Substitutions in a nanobody modelled against Ciona ABHD10

The nanobody covered a surface made mostly of loops on the mitochondrial palmitoyl-protein thioesterase ABHD10 from Ciona, where hydrophobic side chains lay among exposed backbone groups and polar residues. All structures and binding effects described here were computed, and none was measured.

Target sequence: MNGLKYLRRPEKPSLAYIKTEGKSQPGIMFLPGFMSTMNGQKALALEQFSKKSGCSYVRFDYSGTAESTSEGYIYKIKDWVHDGIDVFNELTTGPQVLVGSSMGAFIMLHIAKRFPERVLGMVGIAPSFSFLQYMHNVQRIYNDDTASSREGFGESTRSM

Starting nanobody sequence: EVQLVESGGGVVQPGGSLRLSCAASGSVSSNNVMAWYRQAPGKQRELVALIFSDGSTNSADSVKGRFTISRVNAKDTVYLQMNSLRPEDTALYYCYMINFRGPYFQAYWGQGTLVTVSS

A model of the two together, with the target as the first chain:
């Protein structure tokens, strides 16, 4: 409950987030892995780091996951990329370092491609389990030559 | 619609064991992910363990070696075996499911079952 806020978006699900204010640049944005949450160990460790460094930090849950879940709502896995872009646009200012875990590393790359002047650095954290196969399937879903969203992330039945 | 019903919570001494169950009913797809989350007093909700429909699992570092998630697909039921319980495991434990249908999914929370670890 402490610090929990919601990014409200026109015609899109709200996204739960927690933001740490700071004046030092660059800021940090964490992108969780599949089924992980903004309250995972990596996300909380980065929050402690940002407080010591005095930089801004944002962590969030993708639509349809954890605190960003609304009952009855029908979600698209492809929209997680848009969720990351919306958090970056609406909740961060100035230069950022992106830190993506697992699936979050894939989404991080999409953000960096769209906002190259604002993304000063990227850190990818891979898990020890079937991450490579998961990322292969996500890449197929999000790239035109593999799936351009016609199959959807959840339809592949390839889950981590 | 899917409904999730947890059971198995209770009071246990440190070092003890409990087994939580969560039964899913309704329009459960064959492609889903079931999980246990927990929320300790004064803390935010965190993932404990998850299990995919193919049986593969992942657990939070804080519970690895002590908690085991398993499922019986024919019953659409997930279990959390909790061993070597500690006072910091005291929390409301929630069942959670993502139910996939093509490129779409819906997500569901259970009502929670309380686990108290105290002497």
């Amino acid at each position: 409950m402490n610090g929990l806020k919601y990014l409200r978006r026109p015609e899109k699900p709200s996204l739960a987030y927690i933001k740490t204010e700071g004046k030092s640049q660059p800021g940090i944005m964490f992108l969780p892995g599949f089924m992980s949450t903004m309250n995972g160990q990596k996300a909380l460790a980065l929050e402690q780091f940002s407080k010591k460094s005095g930089c801004s930090y944002v962590r969030f849950d993708y639509s349809g996951t954890a605190e960003s879940t609304s009952e009855g709502y029908i979600y698209k896995i492809k929209d997680w990329v848009h969720d990351g872009i919306d958090v970056f646009n609406e909740l961060t200012t100035g230069p950022q370092v992106l830190v993506g875990s697992s699936m979050g590393a894939f989404i991080m790359l999409h953000i960096a491609k769209r906002f190259p002047e604002r993304v000063l650095g990227m850190v990818g954290i891979a898990p020890s389990f079937s991450f490579l196969q998961y990322m292969h399937n996500v890449q197929r879903i999000y790239n035109d030559d593999t799936a351009s969203s016609r199959e959807g992330f959840g339809e592949s039945t390839r889950s981590m | 619609e899917v409904q999730l019903v947890e059971s198995g919570g209770g009071v246990v001494q440190p070092g003890g064991s409990l087994r939580l169950s969560c039964a899913a009913s309704g329009s459960v797809s064959s492609n889903n992910v079931m999980a246990w989350y927990r929320q300790a007093p004064g803390k935010q909700r965190e993932l404990v363990a998850l299990i995919f429909s193919d049986g593969s699992t992942n657990s939070a570092d804080s519970v690895k070696g002590r908690f085991t998630i398993s499922r019986v697909n024919a019953k659409d039921t997930v279990y959390l075996q909790m061993n070597s319980l500690r006072p910091e495991d005291t929390a409301l434990y929630y069942c959670y499911m993502i139910n996939f249908r093509g490129p779409y999914f819906q997500a569901y929370w259970g009502q929670g079952t309380l686990v108290t670890v105290s002497s």

Residues are numbered sequentially along each chain, not by an antibody scheme. At the start, target F34 and M35 were surrounded by binder V33, L50, F52, Y96, I98 and F100. CDR3 residues P103 to Q106 ran alongside target I74 to I77, with binder F105 reaching target W80. From the framework, R45 formed a salt bridge with target E67. Each variant was made from and compared with the working design, the best obtained up to that point.

S56R+A107V was predicted to be beneficial. In CDR2, S56 had no consistent partner, whereas R56 lay against target Y134. In CDR3, A107 had only grazed target G64 and T69, while valine packed against both and against Y75, plausibly filling spare room. The pose shifted, and hydrogen bonds from the binder to target N39 and T69 were lost. Neither substitution could be credited alone, and both entered the working design.

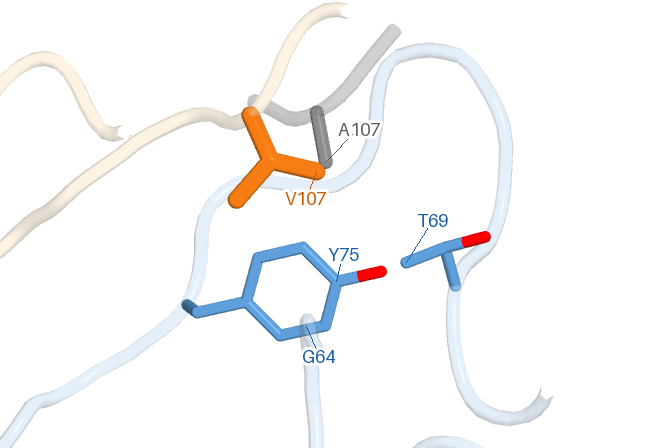
A107V beside target G64, T69 and Y75, with the old side chain in gray, the new one in orange and target residues in blue. Dashes in these pictures mark polar contacts in a single prediction; some don't hold up in repeat predictions, and the text doesn't count them.

Y104S+Q106R was predicted to be neutral. Binder Y104 had rested on target I74 and K76, which the small serine hardly reached. R106 kept the glutamine's contact with I74 and added a hydrogen bond to the backbone of target G72. The pair was not retained.

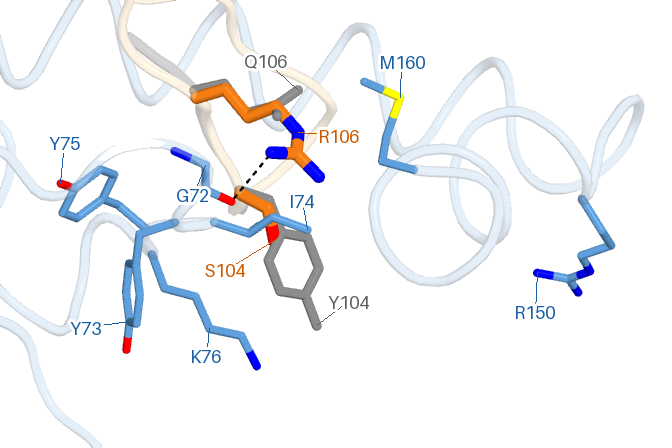
Y104S+Q106R with target G72, Y73, I74, Y75 and K76.

With P103Y+Y104S, computed binding went down. Y103 preserved the proline's backbone hydrogen bond with target I77 but exchanged packing on target Y142 for contact with N137 and a hydrogen bond to R140. S104 again gave up close contact with target I74 and K76. Both were discarded.

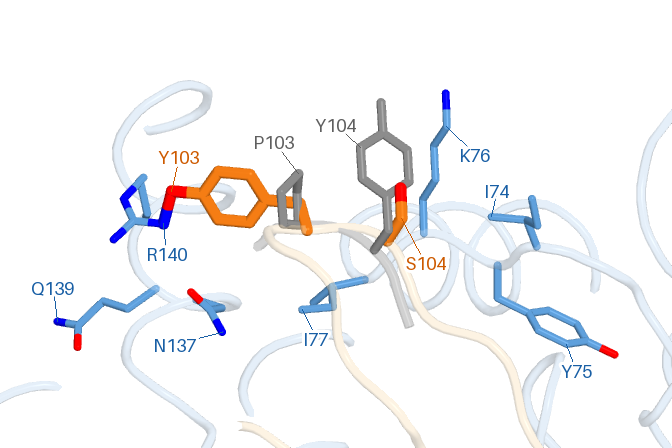
P103Y+Y104S with target I74, K76, I77, N137 and R140.

P103Y alone came out behind in the prediction. The backbone bond to target I77 persisted, and the side chain met target Q139 in place of Y142. Replacing this proline was thus enough to incur a penalty, even with binder Y104 intact.

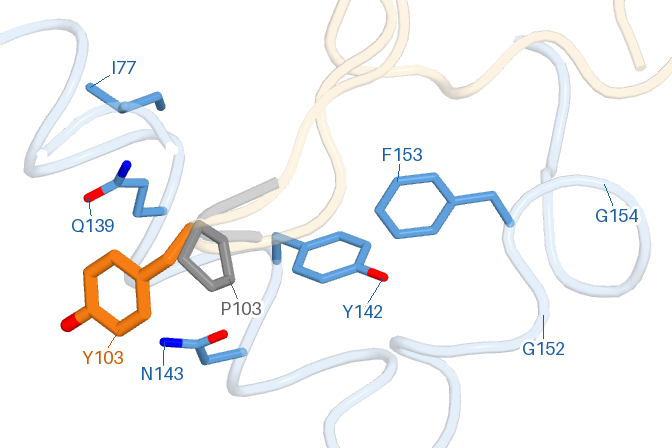
P103Y near target I77, Q139 and Y142.

Q106R alone left computed binding about the same. Like glutamine, arginine touched target I74, and its greater length again allowed a hydrogen bond to the G72 backbone. Such a bond may do little more than replace one with water. Q106 stayed.

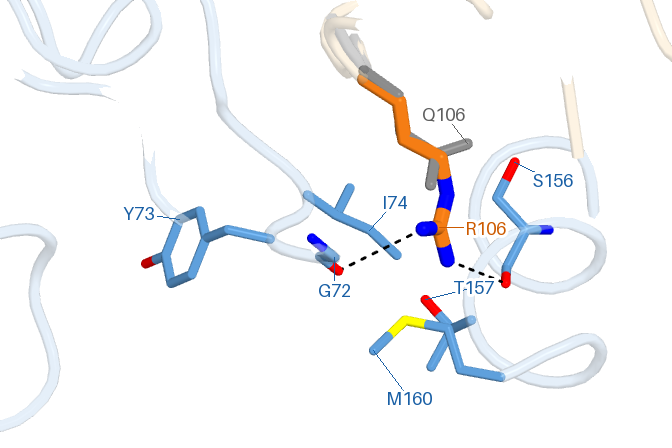
Q106R beside target G72, Y73 and I74.

The P103L variant was predicted to bind worse. Leucine maintained the backbone bond with target I77 but lost the contact with Y142. Gains elsewhere, including a hydrogen bond from binder W109 to target T69, did not compensate, suggesting that hydrophobicity alone could not stand in for proline.

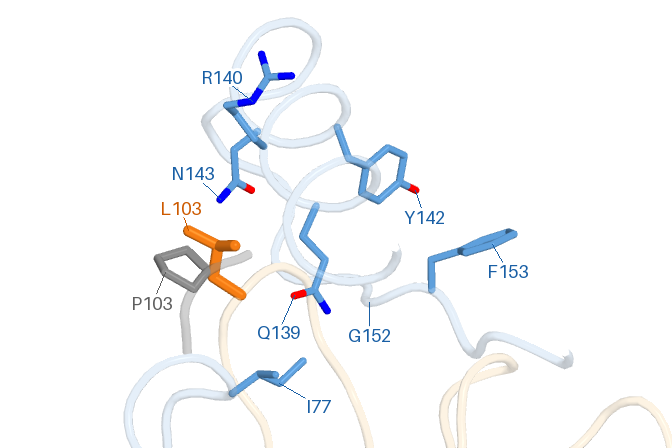
P103L with target I77, Q139 and Y142.

P103D was predicted to be deleterious. Aspartate kept both the backbone bond to target I77 and the packing against Y142, so the contacts did not explain the result. One inference, consistent with tyrosine and leucine too, was that proline's ring held CDR3 in a shape suited to pairing with the target backbone.

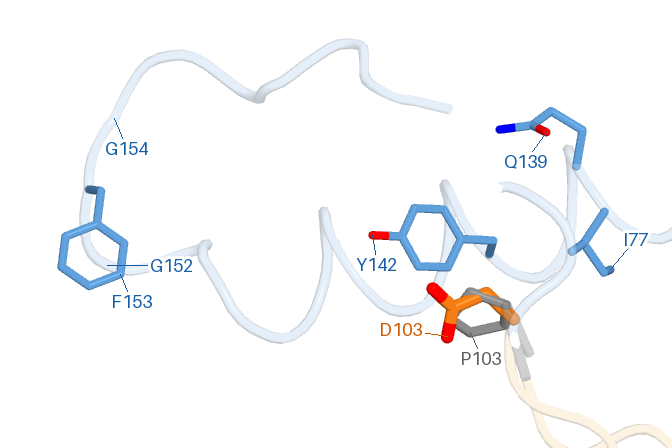
P103D next to target I77, Q139 and Y142.

F52I+P103R was expected to hurt. Binder F52 had spanned target F34 and Y134, whereas the smaller isoleucine reached only Y134. R103 retained the backbone bond with target I77 but not the contact with Y142. Either substitution could have been responsible, and the working design kept F52 and P103.

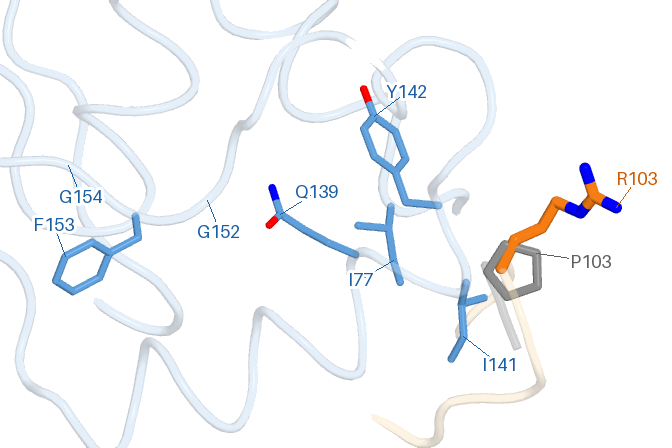
P103R near target I77, Q139 and Y142.

Computed binding went up with L50K. This CDR2 leucine had simply lain against target M35. Lysine preserved that contact and added a hydrogen bond to the backbone of target F34, while binder Q44 regained contact with target N39. Lysine probably suited the site because its hydrocarbon stem could cover methionine while its amino group reached a backbone carbonyl. K50 was carried forward.

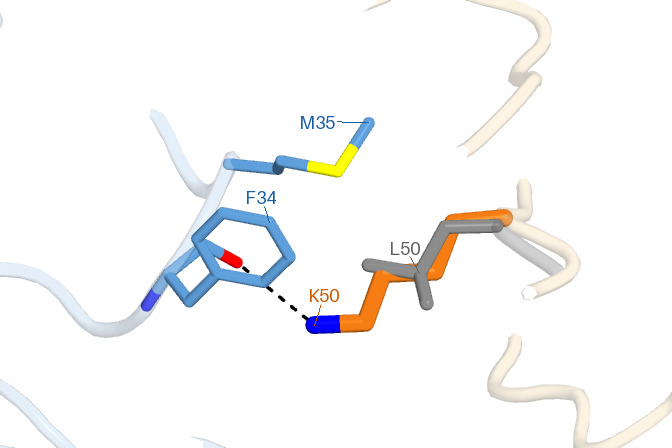
L50K with target F34 and M35.

On the K50 background, Q106R was predicted to be neutral. Arginine added a hydrogen bond to the target G72 backbone and contact with F153 to the existing packing on I74. These extra contacts brought no clear computed benefit, and the substitution was left out.

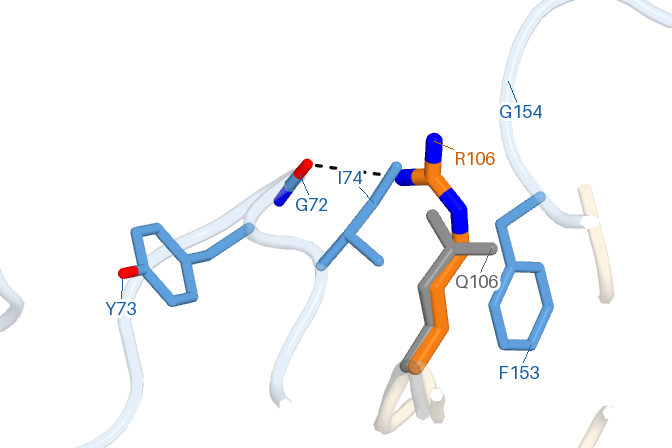
Q106R among target G72, I74 and F153.

A35M+I98F came out far behind in the prediction. Binder A35 had only brushed target M35, and the methionine replacing it pressed against that residue. Binder I98 had contacted target F34, M35 and W80, whereas F98 met M35, G64 and T65. The nanobody shifted, and its Y37 lost the hydrogen bond to the target M35 backbone. Crowding around target M35 was a likely cause, although this variant could not separate the two enlargements. Neither was kept.

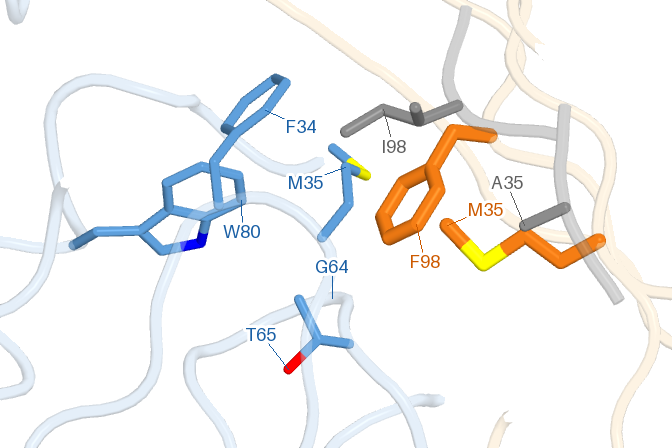
A35M+I98F with target F34, M35, G64, T65 and W80.

V107P was expected to hurt binding. Proline touched target G64 and Y75 as valine had, but binder R45 lost its salt bridge with target E67, and binder F100 lost contact with target I77. Proline restricts the backbone and lacks an amide hydrogen, which may have disturbed this end of CDR3.

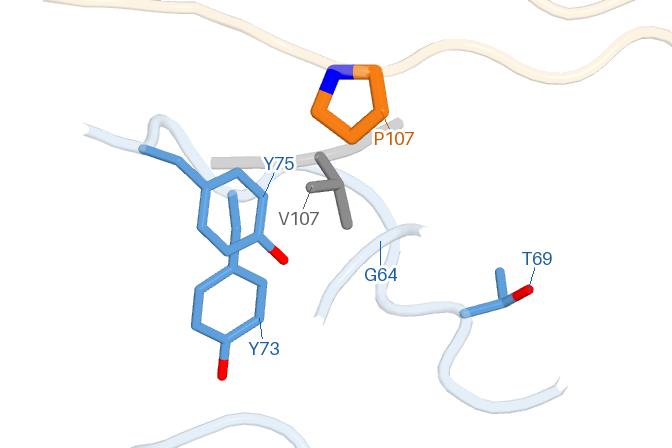
V107P beside target G64, T69 and Y75.

F100W made little difference to computed binding. Phenylalanine had contacted target F34, I77, Y134 and M135, while tryptophan held only I77. The contacts did not explain why this loss was tolerated. F100 remained in the working design.

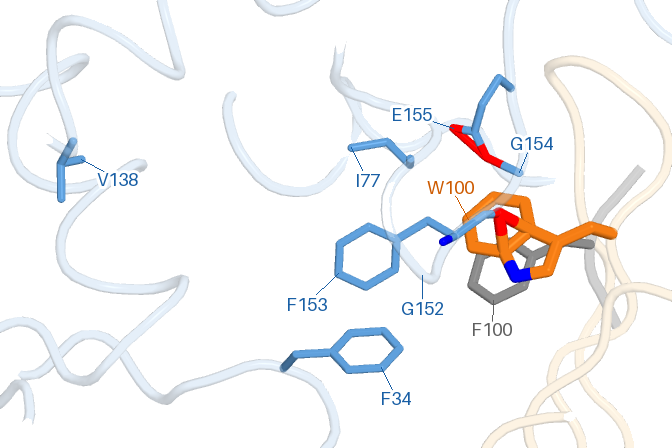
F100W near target F34, I77 and V138.

The V107T variant was predicted to bind worse. Threonine, nearly the same shape as valine, made the same contacts with target G64 and Y75. The penalty therefore probably arose from polarity, since a hydroxyl replaced a methyl group without gaining a hydrogen bond to the target. Valine was retained.

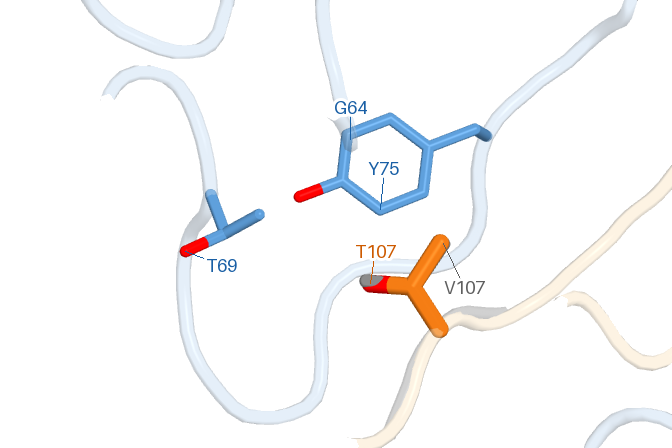
V107T with target G64, T69 and Y75.

S29P came out ahead in the prediction. Neither serine nor proline at this CDR1 position made lasting contact with the target. Elsewhere, the backbone of binder R45 gained a hydrogen bond to target E67, while binder S53 lost one to target Y134. The contacts offered no clear explanation, though proline may have steadied CDR1. P29 joined the working design.

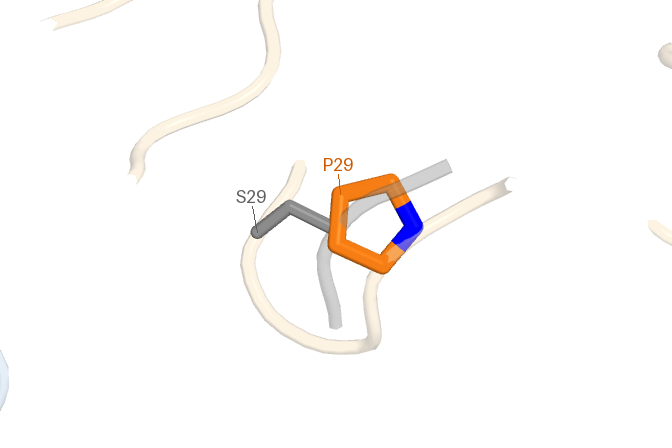
S29P, with no target residue close enough to be drawn.

Y104F+V107I was predicted to be strongly deleterious. F104 kept the tyrosine's contacts with target I74 and K76. I107 touched target G64 and Y75, where valine by then touched only G64. However, binder Y96 lost its hydrogen bond to the G64 backbone, and binder I98 and F100 parted from target M35 and I77, respectively. The larger isoleucine may have displaced its CDR3 neighbours, but a role for Y104F could not be excluded. The pair was dropped.

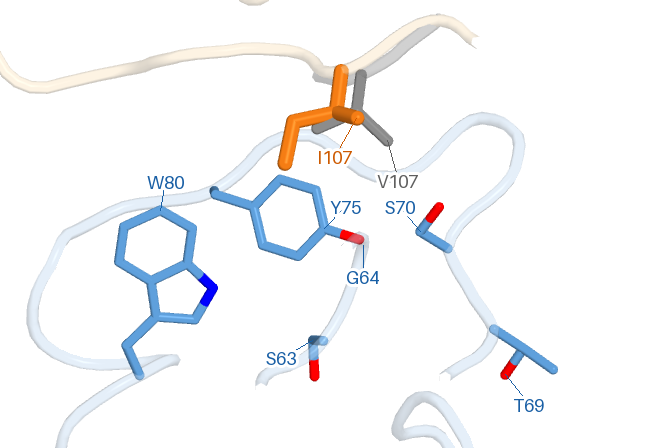
V107I among target G64, T69, Y75 and W80.

With A35M alone, computed binding went down sharply. Methionine again replaced alanine's glancing approach to target M35 with direct packing, and the pose shifted. Binder V33 lost contact with target F34 and M35, and binder Y37 lost its hydrogen bond to the target M35 backbone. The disruption thus did not require I98F, which suggested that binder position 35 had to stay small to leave room for the target's methionine.

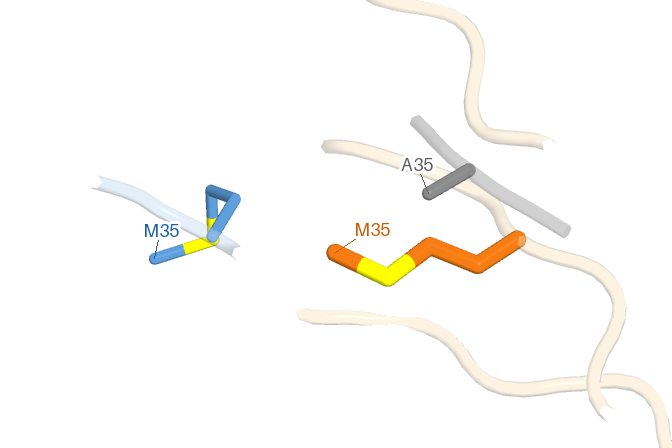
Binder A35M beside target M35.

The F105S variant was predicted to bind far worse. Phenylalanine had nestled against target Y75, K76, I77 and W80. Serine kept the backbone pairing with Y75 and added a side-chain hydrogen bond to that backbone, but lost all of this packing. A small polar group apparently could not replace an aromatic ring in this largely hydrophobic patch, and F105 stayed.

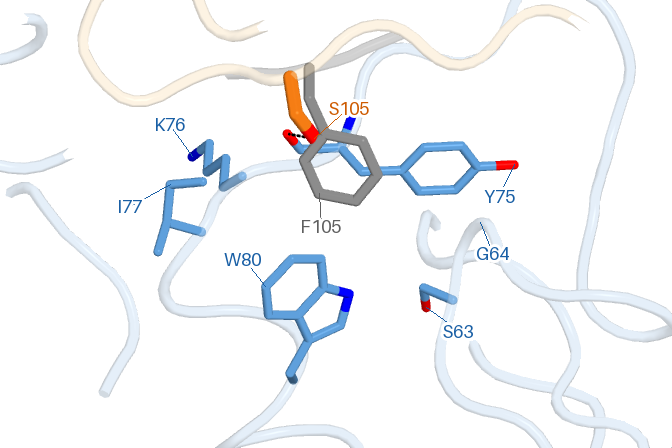
F105S with target Y75, K76, I77 and W80.

The best design overall carried S29P+L50K+S56R+A107V. It was predicted to bind far better than the starting nanobody, and its interface was modelled with confidence.

Final nanobody sequence: EVQLVESGGGVVQPGGSLRLSCAASGSVPSNNVMAWYRQAPGKQRELVAKIFSDGRTNSADSVKGRFTISRVNAKDTVYLQMNSLRPEDTALYYCYMINFRGPYFQVYWGQGTLVTVSS

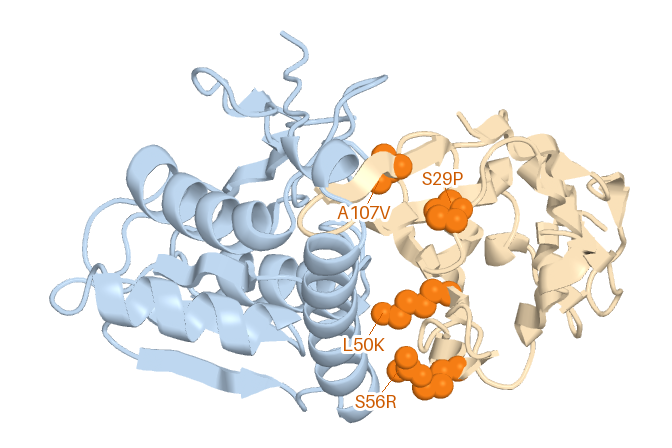
The whole final complex, with the target in pale blue, the binder in pale orange and side chains that differ from the start as orange spheres.

Around target F34 and M35, the predictions favored a close but uncrowded fit. Binder V33, F52, Y96, I98 and F100 supplied hydrophobic packing, Y37 bonded to the target backbone, and lysine at position 50 did both. Alanine was strongly preferred to methionine at binder position 35. Along target I74 to W80, the predictions favored backbone pairing by CDR3, with proline at 103 and an aromatic phenylalanine at 105. A compact, nonpolar valine suited binder position 107 beside target G64, and framework R45 provided the salt bridge to target E67. Proline was also favored at binder position 29, away from the interface, whereas R56 was supported only together with V107. Arginine at binder position 106 and tryptophan at 100 were tolerated without gain. The changes to avoid in the binder, according to the predictions, were added bulk at 35, replacement of P103, loss of the ring at 105, and a polar residue, a proline or possibly a larger side chain at 107.